# Tuning a minibinder for a cyanobacterial sporulation/spore germination protein

The starting design is a 65-residue, four-helix minibinder aimed at a sporulation/spore germination protein from unclassified Cyanobacteriota.

Target: MRLSILTGMIFVSLITPAKSDFFPPWQGGAWGGSTLLTQTAGRLTTVTIYTANPQCQSLMPQRVRVPADQPINAAVGQVIMRVRIPGFKLAGYSVNFKRASGELTVDFRRAANSKRFVSFSSCEQLILFGSLRQTLTRNTQWRVKTVRFTELGREIRL

Starting binder: DLSPEEQAFYYFLHYFMQGPNSGEMEELLKDPEFKKLFEEFKKAYENIDEKKMFEVFKKMRKAAA

Modelled complex:
């Protein structure tokens, strides 16, 4: 007599993205008075960012001051501020870091009428994506292993 | 170390780069003087002029006080 007991396991596929290094939702909205402008500043830290040289051949380090409690997200902003790609403009960005896997996602929002990512040259890809990837992965304290780029949650294909 | 005002500037800049305005910012932008200063700040940001950004930020703080 063969008694086979099959215990079926139902996999719940609901995956909630982890939020880390992300902007608190109460920022600038819930406080009395002009909190964004009058807030006592927290500590700053110095981080290294990388930007493309004028010849688009290498990524050059520079040191910048960022909020110490959000250094990864602020470093992304510092790189983006320095990006110069003709016809390309961002309206904003967000960062989602899955610390367990070391996967960091930078999600972009292009400004209206901005040049599309699919139109980027190899140099323009270095200026934006190369600069961000090196900035995010070179800091061993951050433990970023891989970087994804999305636009409004959709994978950017080049 | 940087002054409290310089620290506040780098926090404001970080939030500004994220994109969407807060409800507090939306209320401040109803004042034409403050709105003019905020446009000057955006222009300085586009030029990567941190010195000018900080000078305008100080004026924005005064206008919001």
């Amino acid at each position: 007599m063969r008694l086979s007991i099959l215990t079926g396991m139902i996999f719940v596929s609901l995956i909630t993205p982890a939020k880390s290094d992300f902007f608190p939702p109460w920022q600038g909205g819930a406080w009395g008075g002009s909190t964004l402008l009058t807030q006592t500043a927290g500590r700053l830290t110095t981080v290294t960012i990388y930007t493309a040289n004028p010849q688009c051949q290498s990524l050059m380090p520079q040191r910048v001051r960022v909020p110490a409690d959000q250094p990864i997200n602020a470093a992304v902003g510092q790189v983006i501020m320095r990006v110069r790609i003709p016809g390309f403009k961002l309206a904003g960005y967000s960062v989602n870091f899955k610390r367990a896997s070391g996967e960091l996602t930078v999600d972009f929002r292009r400004a209206a009428n901005s040049k599309r990512f699919v139109s980027f040259s190899s140099c323009e890809q270095l200026i934006l994506f190369g600069s961000l990837r090196q900035t995010l992965t070179r800091n061993t304290q951050w433990r970023v292993k891989t970087v994804r780029f999305t636009e409004l949650g959709r994978e950017i294909r080049l | 170390d940087l002054s409290p005002e310089e620290q506040a500037f780098y926090y404001f800049l970080h939030y500004f780069m994220q994109g969407p305005n807060s409800g507090e910012m939306e209320e401040l932008l109803k004042d034409p003087e403050f709105k003019k200063l905020f446009e000057e700040f955006k222009k300085a940001y586009e030029n990567i002029d941190e010195k000018k950004m900080f000078e305008v930020f100080k004026k924005m703080r005064k206008a919001a006080a």

Helix 1 lies across the target's Leu44, Pro67 and the helix bearing Gly77. Side chains from all four binder helices gather around a target loop carrying Leu36 and Leu37, while the end of helix 3 and the following loop reach target Met81 and Arg84.

All structures and effects here are computational predictions, unconfirmed by experiment. Each mutant is compared with the baseline, the best design so far, and its swaps are kept only where stated. Residues are the binder's unless marked as the target's.

## Tyr11 to Phe

Problem: What does phenylalanine in place of Tyr11 do in helix 1?

Solution: Predicted binding is weaker. Tyrosine hydrogen-bonds to target Asp69 and the backbone of target Arg43. Phenylalanine stays against target Gly42 and Pro67 but lacks the hydroxyl, and the missing bonds probably explain the loss.

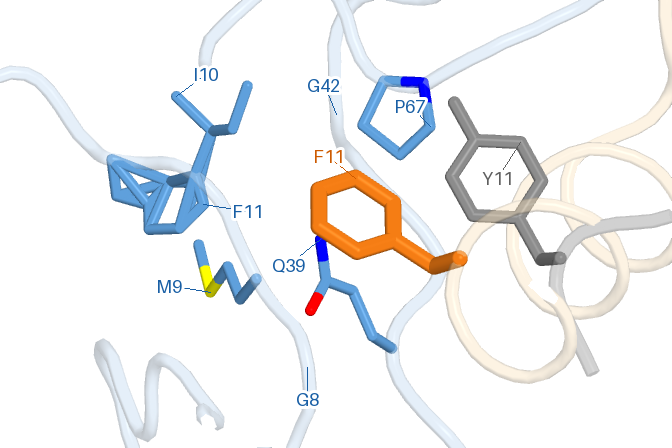
Phe replaces Tyr11 near target Gln39, Gly42 and Pro67, with the old side chain gray, the new one orange and target residues blue. Dashes in these pictures mark polar contacts in a single prediction; the discussion ignores those that don't recur across predictions.

## Phe34 to Tyr, Glu46 to Met

Problem: How does helix 3 take tyrosine in place of Phe34 and methionine in place of Glu46?

Solution: The calculation disfavors the pair. Either ring touches target Leu37, but uncharged methionine gives up the salt bridge to target Lys89. The binder also moves, and neither swap can be blamed alone.

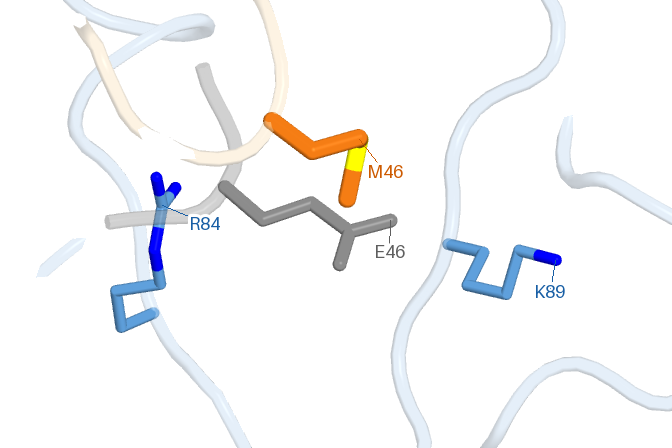
Met replaces Glu46 near target Arg84 and Lys89.

## Ile48 to Lys, Arg61 to Glu

Problem: What follows from lysine in place of Ile48 and glutamate in place of Arg61?

Solution: A large predicted loss. Ile48 rests against target Met81, Arg82 and Arg84, whereas lysine keeps only the last, possibly hindered by like charges. In helix 4, glutamate loses arginine's hydrogen bond to the target's Leu37 backbone. Either could contribute as the binder repositions.

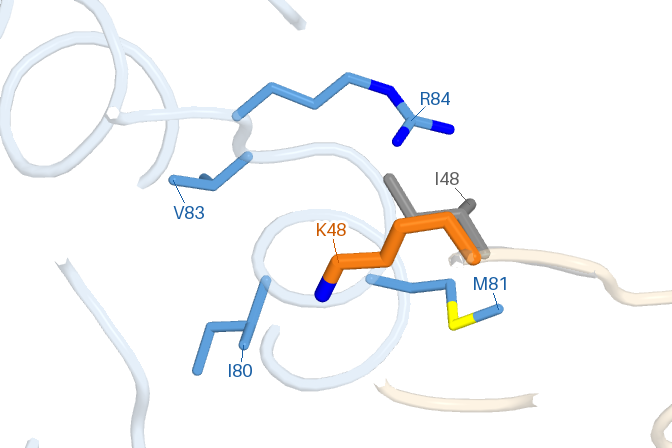
Lys replaces Ile48 near target Met81 and Arg84, with the old binder laid onto the new pose.

## Tyr15 to Phe

Problem: Does phenylalanine in place of Tyr15 matter in helix 1?

Solution: Predicted affinity hardly changes. Both rings lean on target Leu36, a nonpolar contact that apparently needs no hydroxyl.

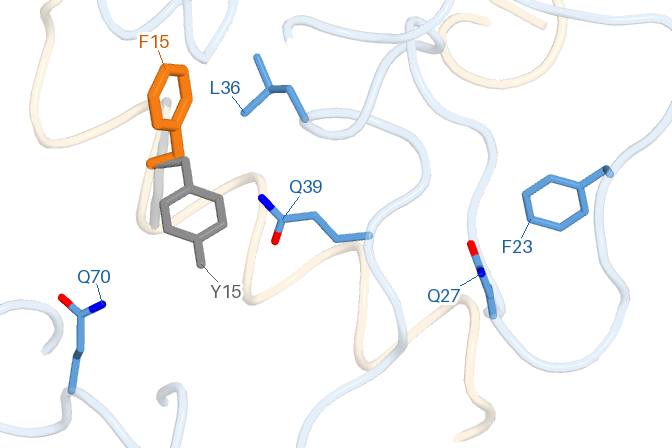
Phe replaces Tyr15 near target Leu36, Gln39 and Gln70.

## Glu24 to Gly

Problem: What happens in helix 2 with glycine in place of Glu24?

Solution: The calculation is indifferent. Glutamate hydrogen-bonds to the backbone of target Thr35 and Leu36, while glycine only grazes target Gly33 and Ser34 in an altered pose. Those bonds seem dispensable.

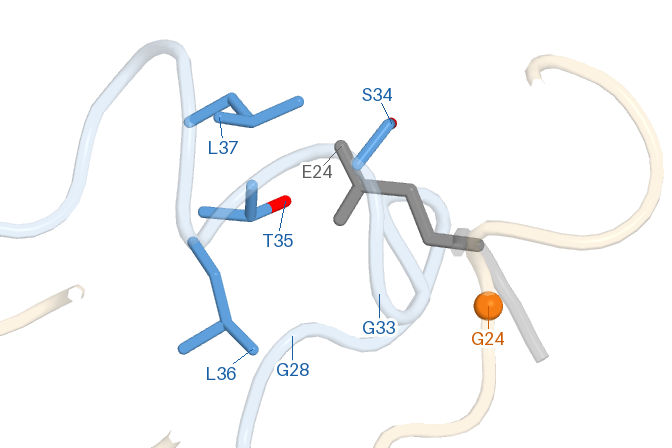
Gly replaces Glu24 beside the target loop from Gly33 to Leu37.

## Leu13 to Ser, Tyr45 to Met

Problem: How does a mutant fare with serine in place of Leu13 and methionine in place of Tyr45?

Solution: Predicted affinity is lower. Leucine's light touch on target Gln78 disappears, as does the helix 3 tyrosine's packing against target Met81, and the binder resettles. Reduced nonpolar cover is a plausible cause, though the swaps are not separated.

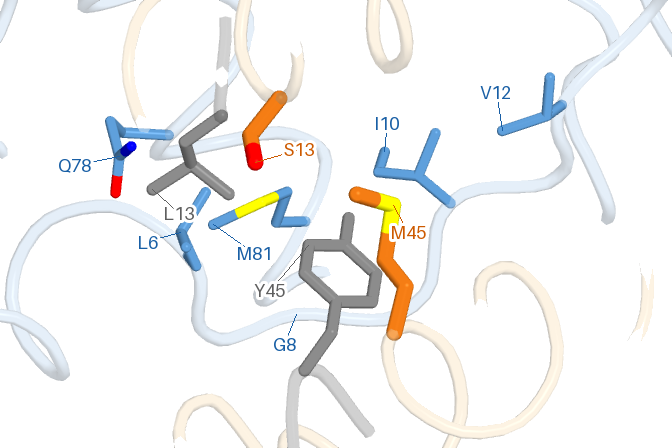
Ser replaces Leu13 and Met replaces Tyr45, with target Gln78 and Met81 drawn.

## Gln7 to Val

Problem: What about valine in place of Gln7, early in helix 1?

Solution: This is a predicted gain, and Val7 enters the baseline. Glutamine touches target Ala41 and Leu44, while valine meets target Thr40 and Gly42. Pro4 and Ala8 also gain contact with this loop, suggesting that a compact side chain lets the helix nestle closer, even as Met60 and Arg61 leave target Leu37.

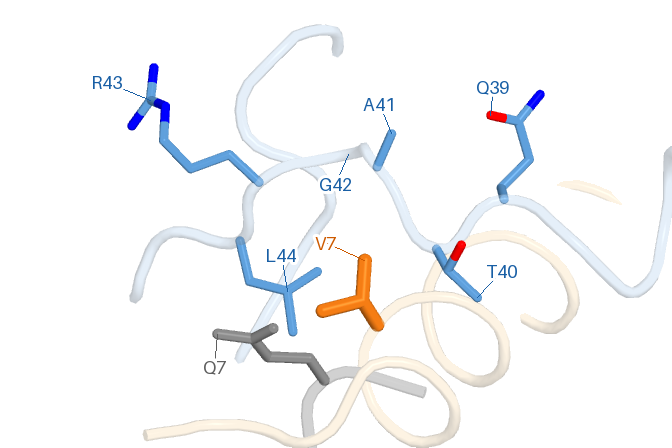
Val replaces Gln7 beside target Gln39 through Leu44.

## Ser22 to Tyr

Problem: What is the effect of tyrosine in place of Ser22, in the loop before helix 2?

Solution: Predicted binding weakens. Serine just brushes target Leu36, and the larger ring finds no lasting partner. The binder shifts, taking Val7 off target Thr40 and Ala8 off target Thr38, so the cost may be indirect.

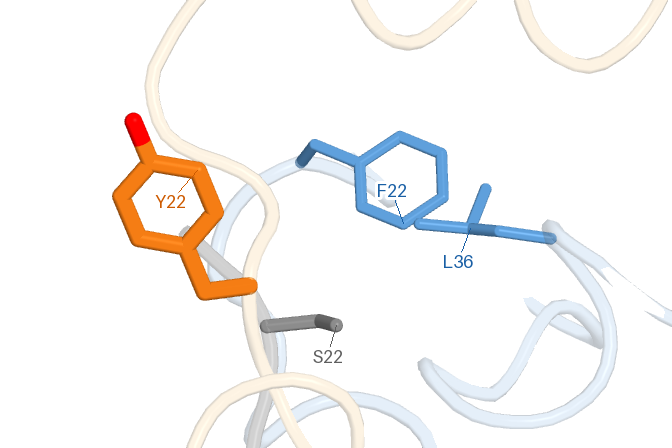
Tyr replaces Ser22, with target Phe22 and Leu36 drawn.

## Glu24 to Lys

Problem: How does lysine in place of Glu24 compare?

Solution: It is strongly disfavored, and the calculation cannot place the binder reliably. Baseline glutamate hydrogen-bonds along target Ser34 to Leu36. Since glycine is tolerated, lost bonds alone are an unlikely explanation; lysine's length or positive charge may be responsible.

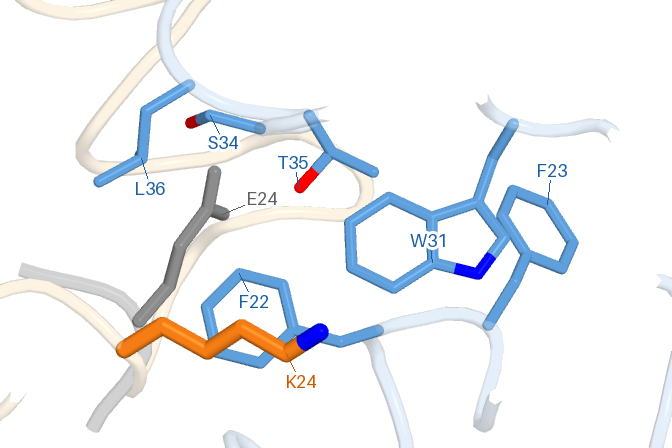
Lys replaces Glu24 near target Ser34, Thr35 and Leu36, with the mutant laid onto the earlier pose.

## Met17 to Phe, Ile48 to Thr

Problem: What comes of phenylalanine in place of Met17 and threonine in place of Ile48?

Solution: Predicted affinity is much lower. In a changed pose, the helix 1 ring keeps target Gly77 and trades target Gln78 for Met81. Threonine hydrogen-bonds to target Arg84 but loses isoleucine's nonpolar packing. This echoes the Lys48 mutant, although neither isolates position 48.

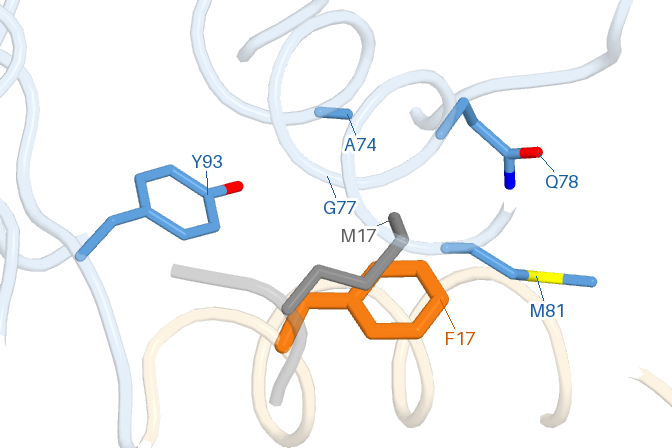
Phe replaces Met17 near target Gly77, Gln78 and Met81.

## Tyr15 to Phe, alongside Val7

Problem: With Val7 present, what does phenylalanine in place of Tyr15 do?

Solution: Again, predicted binding is about level. The ring still covers target Leu36, supporting the idea that this spot needs no hydroxyl.

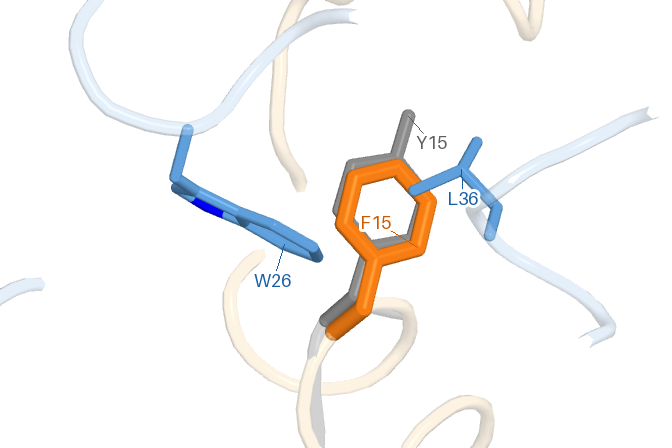
Phe replaces Tyr15, with target Trp26 and Leu36 drawn.

## His14 to Ala, Glu24 to Ser

Problem: What happens with alanine in place of His14 and serine in place of Glu24?

Solution: There is little predicted change. Mid-helix 1, alanine keeps target Pro67, loses target Asn73 and Ala74, and finds target Trp26. Serine gives up glutamate's hydrogen bonds. The binder moves, and new contacts, such as Val7 with target Leu44, may compensate.

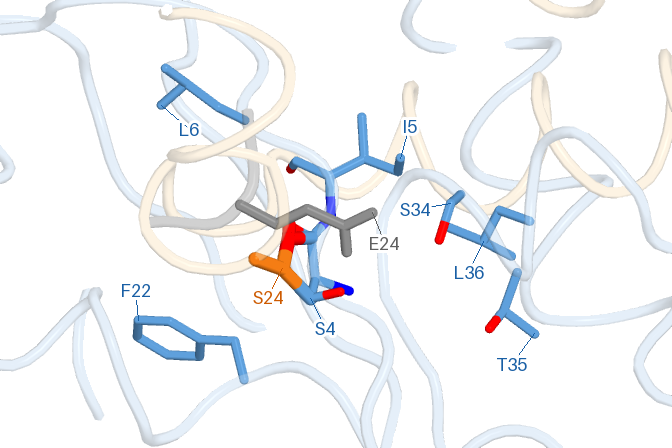
Ser replaces Glu24, with target Ile5, Ser34, Thr35 and Leu36 drawn.

## Phe12 to Leu

Problem: How does helix 1 respond to leucine in place of Phe12?

Solution: The predicted loss is large. Both side chains touch target Leu36 and Leu37, so the list of partners does not explain it. The broad ring may fill this space better; without it the binder slides, and Val7 and Ala8 lose target Thr40 and Thr38.

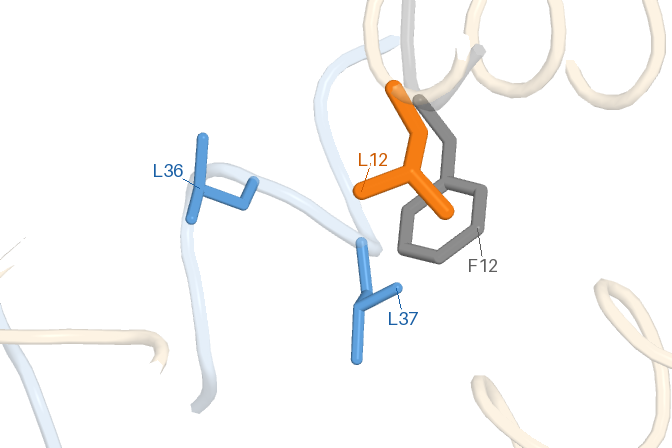
Leu replaces Phe12 beside target Leu36 and Leu37.

## Met25 to Ile

Problem: What does isoleucine in place of Met25 do in helix 2?

Solution: The swap is disfavored by the calculation. Both residues reach target Leu36, but contacts elsewhere lapse, including Ala8 with target Thr38. Flexible methionine may fit better than a stiffer, branched chain.

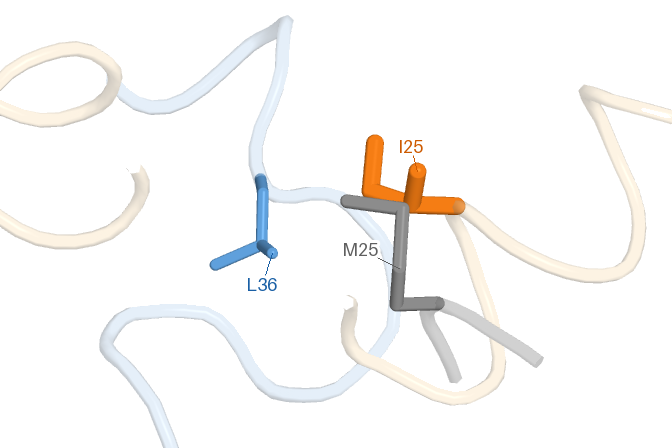
Ile replaces Met25 beside target Leu36.

## Ala8 to Ile, Tyr10 to Asn

Problem: How do isoleucine in place of Ala8 and asparagine in place of Tyr10 affect helix 1?

Solution: Predicted binding is far weaker, with no trustworthy placement. In the baseline, Ala8 sits against target Thr38 and Tyr10 covers target Leu44 and Arg65. Crowding at the first site or losing the ring at the second could be responsible.

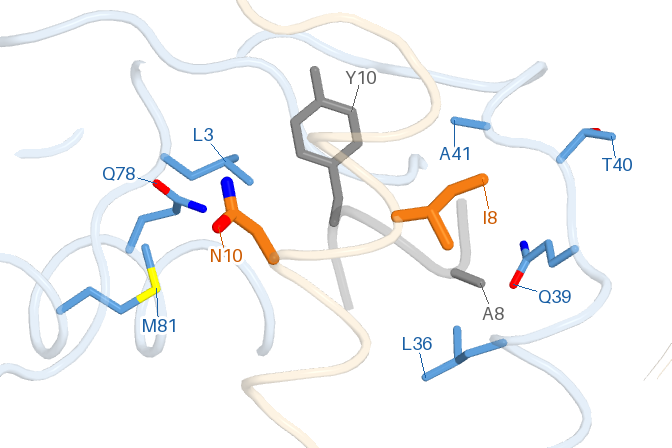
Ile replaces Ala8 and Asn replaces Tyr10, with target Leu36, Gln39, Thr40 and Ala41 drawn.

## Phe57 to Val

Problem: What results from valine in place of Phe57 in helix 4?

Solution: Predicted affinity falls sharply. Phenylalanine presses against target Leu37, while valine, apparently too short, makes no stable target contact. The binder reorients, and new contacts with target Trp31 do not make up the difference.

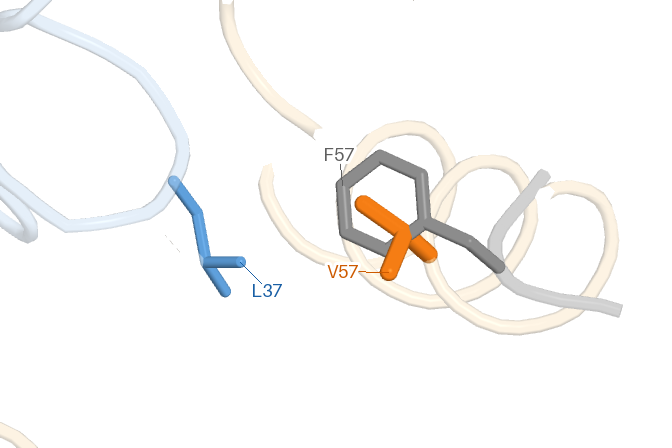
Val replaces Phe57, with target Leu37 drawn.

## Glu24 to Leu, Ala65 to His

Problem: What about leucine in place of Glu24 with histidine in place of the terminal Ala65?

Solution: The outcome is a predicted loss. Leucine touches target Gly32, abandoning glutamate's hydrogen bonds, and neither terminal residue engages the target. Given the glycine and serine results, nonpolar bulk may suit position 24 poorly, but histidine's role is unresolved.

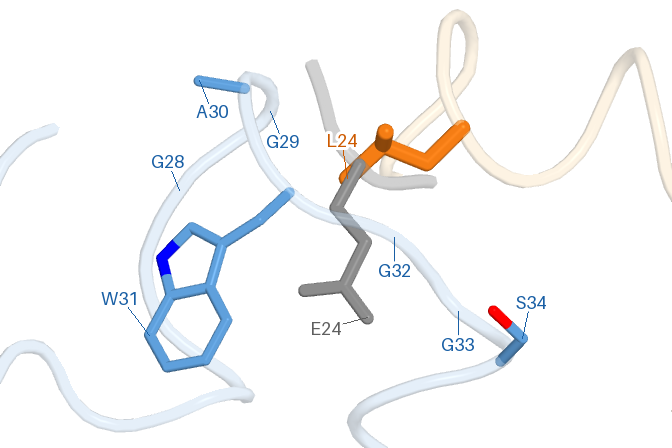
Leu replaces Glu24 near target Trp31, Gly32 and Ser34.

## Pro20 to Met

Problem: Does methionine in place of Pro20 matter in the loop after helix 1?

Solution: Predicted binding stays much the same. Proline only skims target Arg109 and methionine holds no contact, so this position looks peripheral.

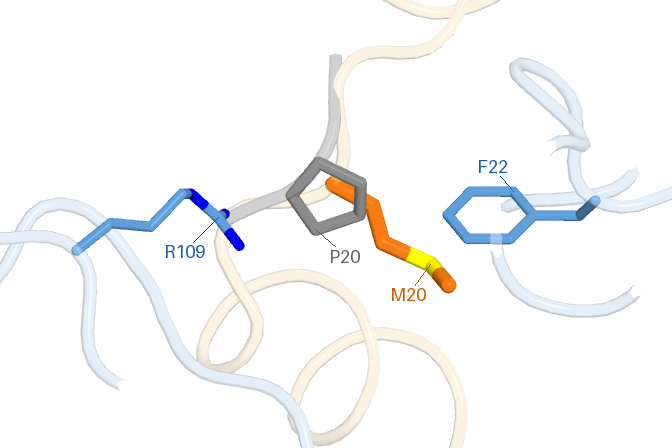
Met replaces Pro20, with target Phe22 and Arg109 drawn.

## Leu2 to Tyr, Met17 to Gln

Problem: What follows from tyrosine in place of Leu2 and glutamine in place of Met17?

Solution: Predicted affinity is higher, and both swaps join the baseline. Near the N-terminus, tyrosine takes over leucine's contacts with target Leu44 and Arg65, and Glu6 gains a salt bridge to that arginine. Glutamine loses methionine's contact with target Gln78, but its amide hydrogen-bonds to the backbone of target Gly77. The wider ring, the new bond or both may help.

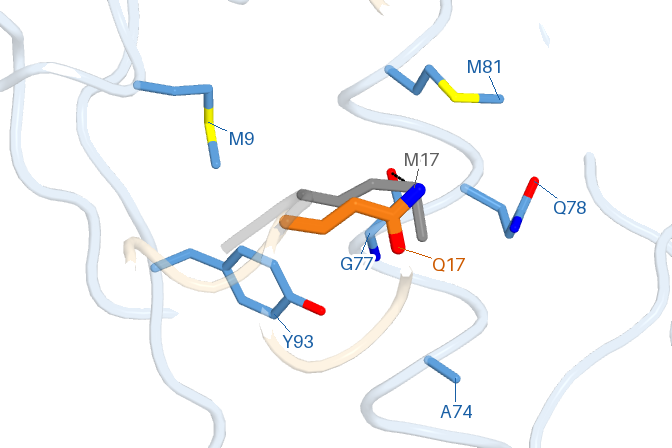
Gln replaces Met17 near target Ala74, Gly77 and Gln78.

## The final design and what the target wants

The best design carries Tyr2, Val7 and Gln17. Its interface is confidently modelled, and its predicted binding is far stronger than the starting design's.

Final binder: DYSPEEVAFYYFLHYFQQGPNSGEMEELLKDPEFKKLFEEFKKAYENIDEKKMFEVFKKMRKAAA

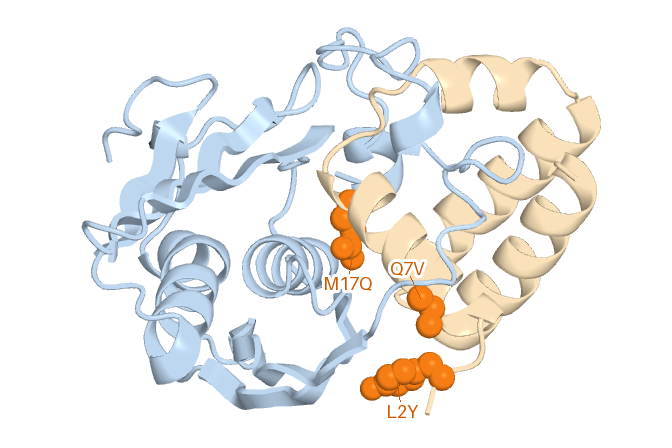
The final complex shows the target in pale blue, the binder in pale orange and the changed side chains as orange spheres.

The predictions favor nonpolar cover around target Leu36 and Leu37: phenylalanine at binder positions 12 and 57, methionine at 25, and either tyrosine or phenylalanine at 15. Along the target's Thr38 to Leu44 stretch, they favor compact valine at 7 and tyrosine at 11, whose hydroxyl reaches target Asp69.

Evidence from paired swaps is less certain. It supports tyrosine at 2 and 10 over target Leu44 and Arg65, alanine at 8, glutamine at 17 beside target Gly77, and keeping Tyr45, Ile48 and Arg61.

Position 20 tolerates methionine, and position 24 accepts glutamate, glycine or, in a paired swap, serine. The calculation argues against lysine and possibly leucine at 24, tyrosine at 22, removing the Tyr11 hydroxyl, and shrinking the rings at 12 and 57.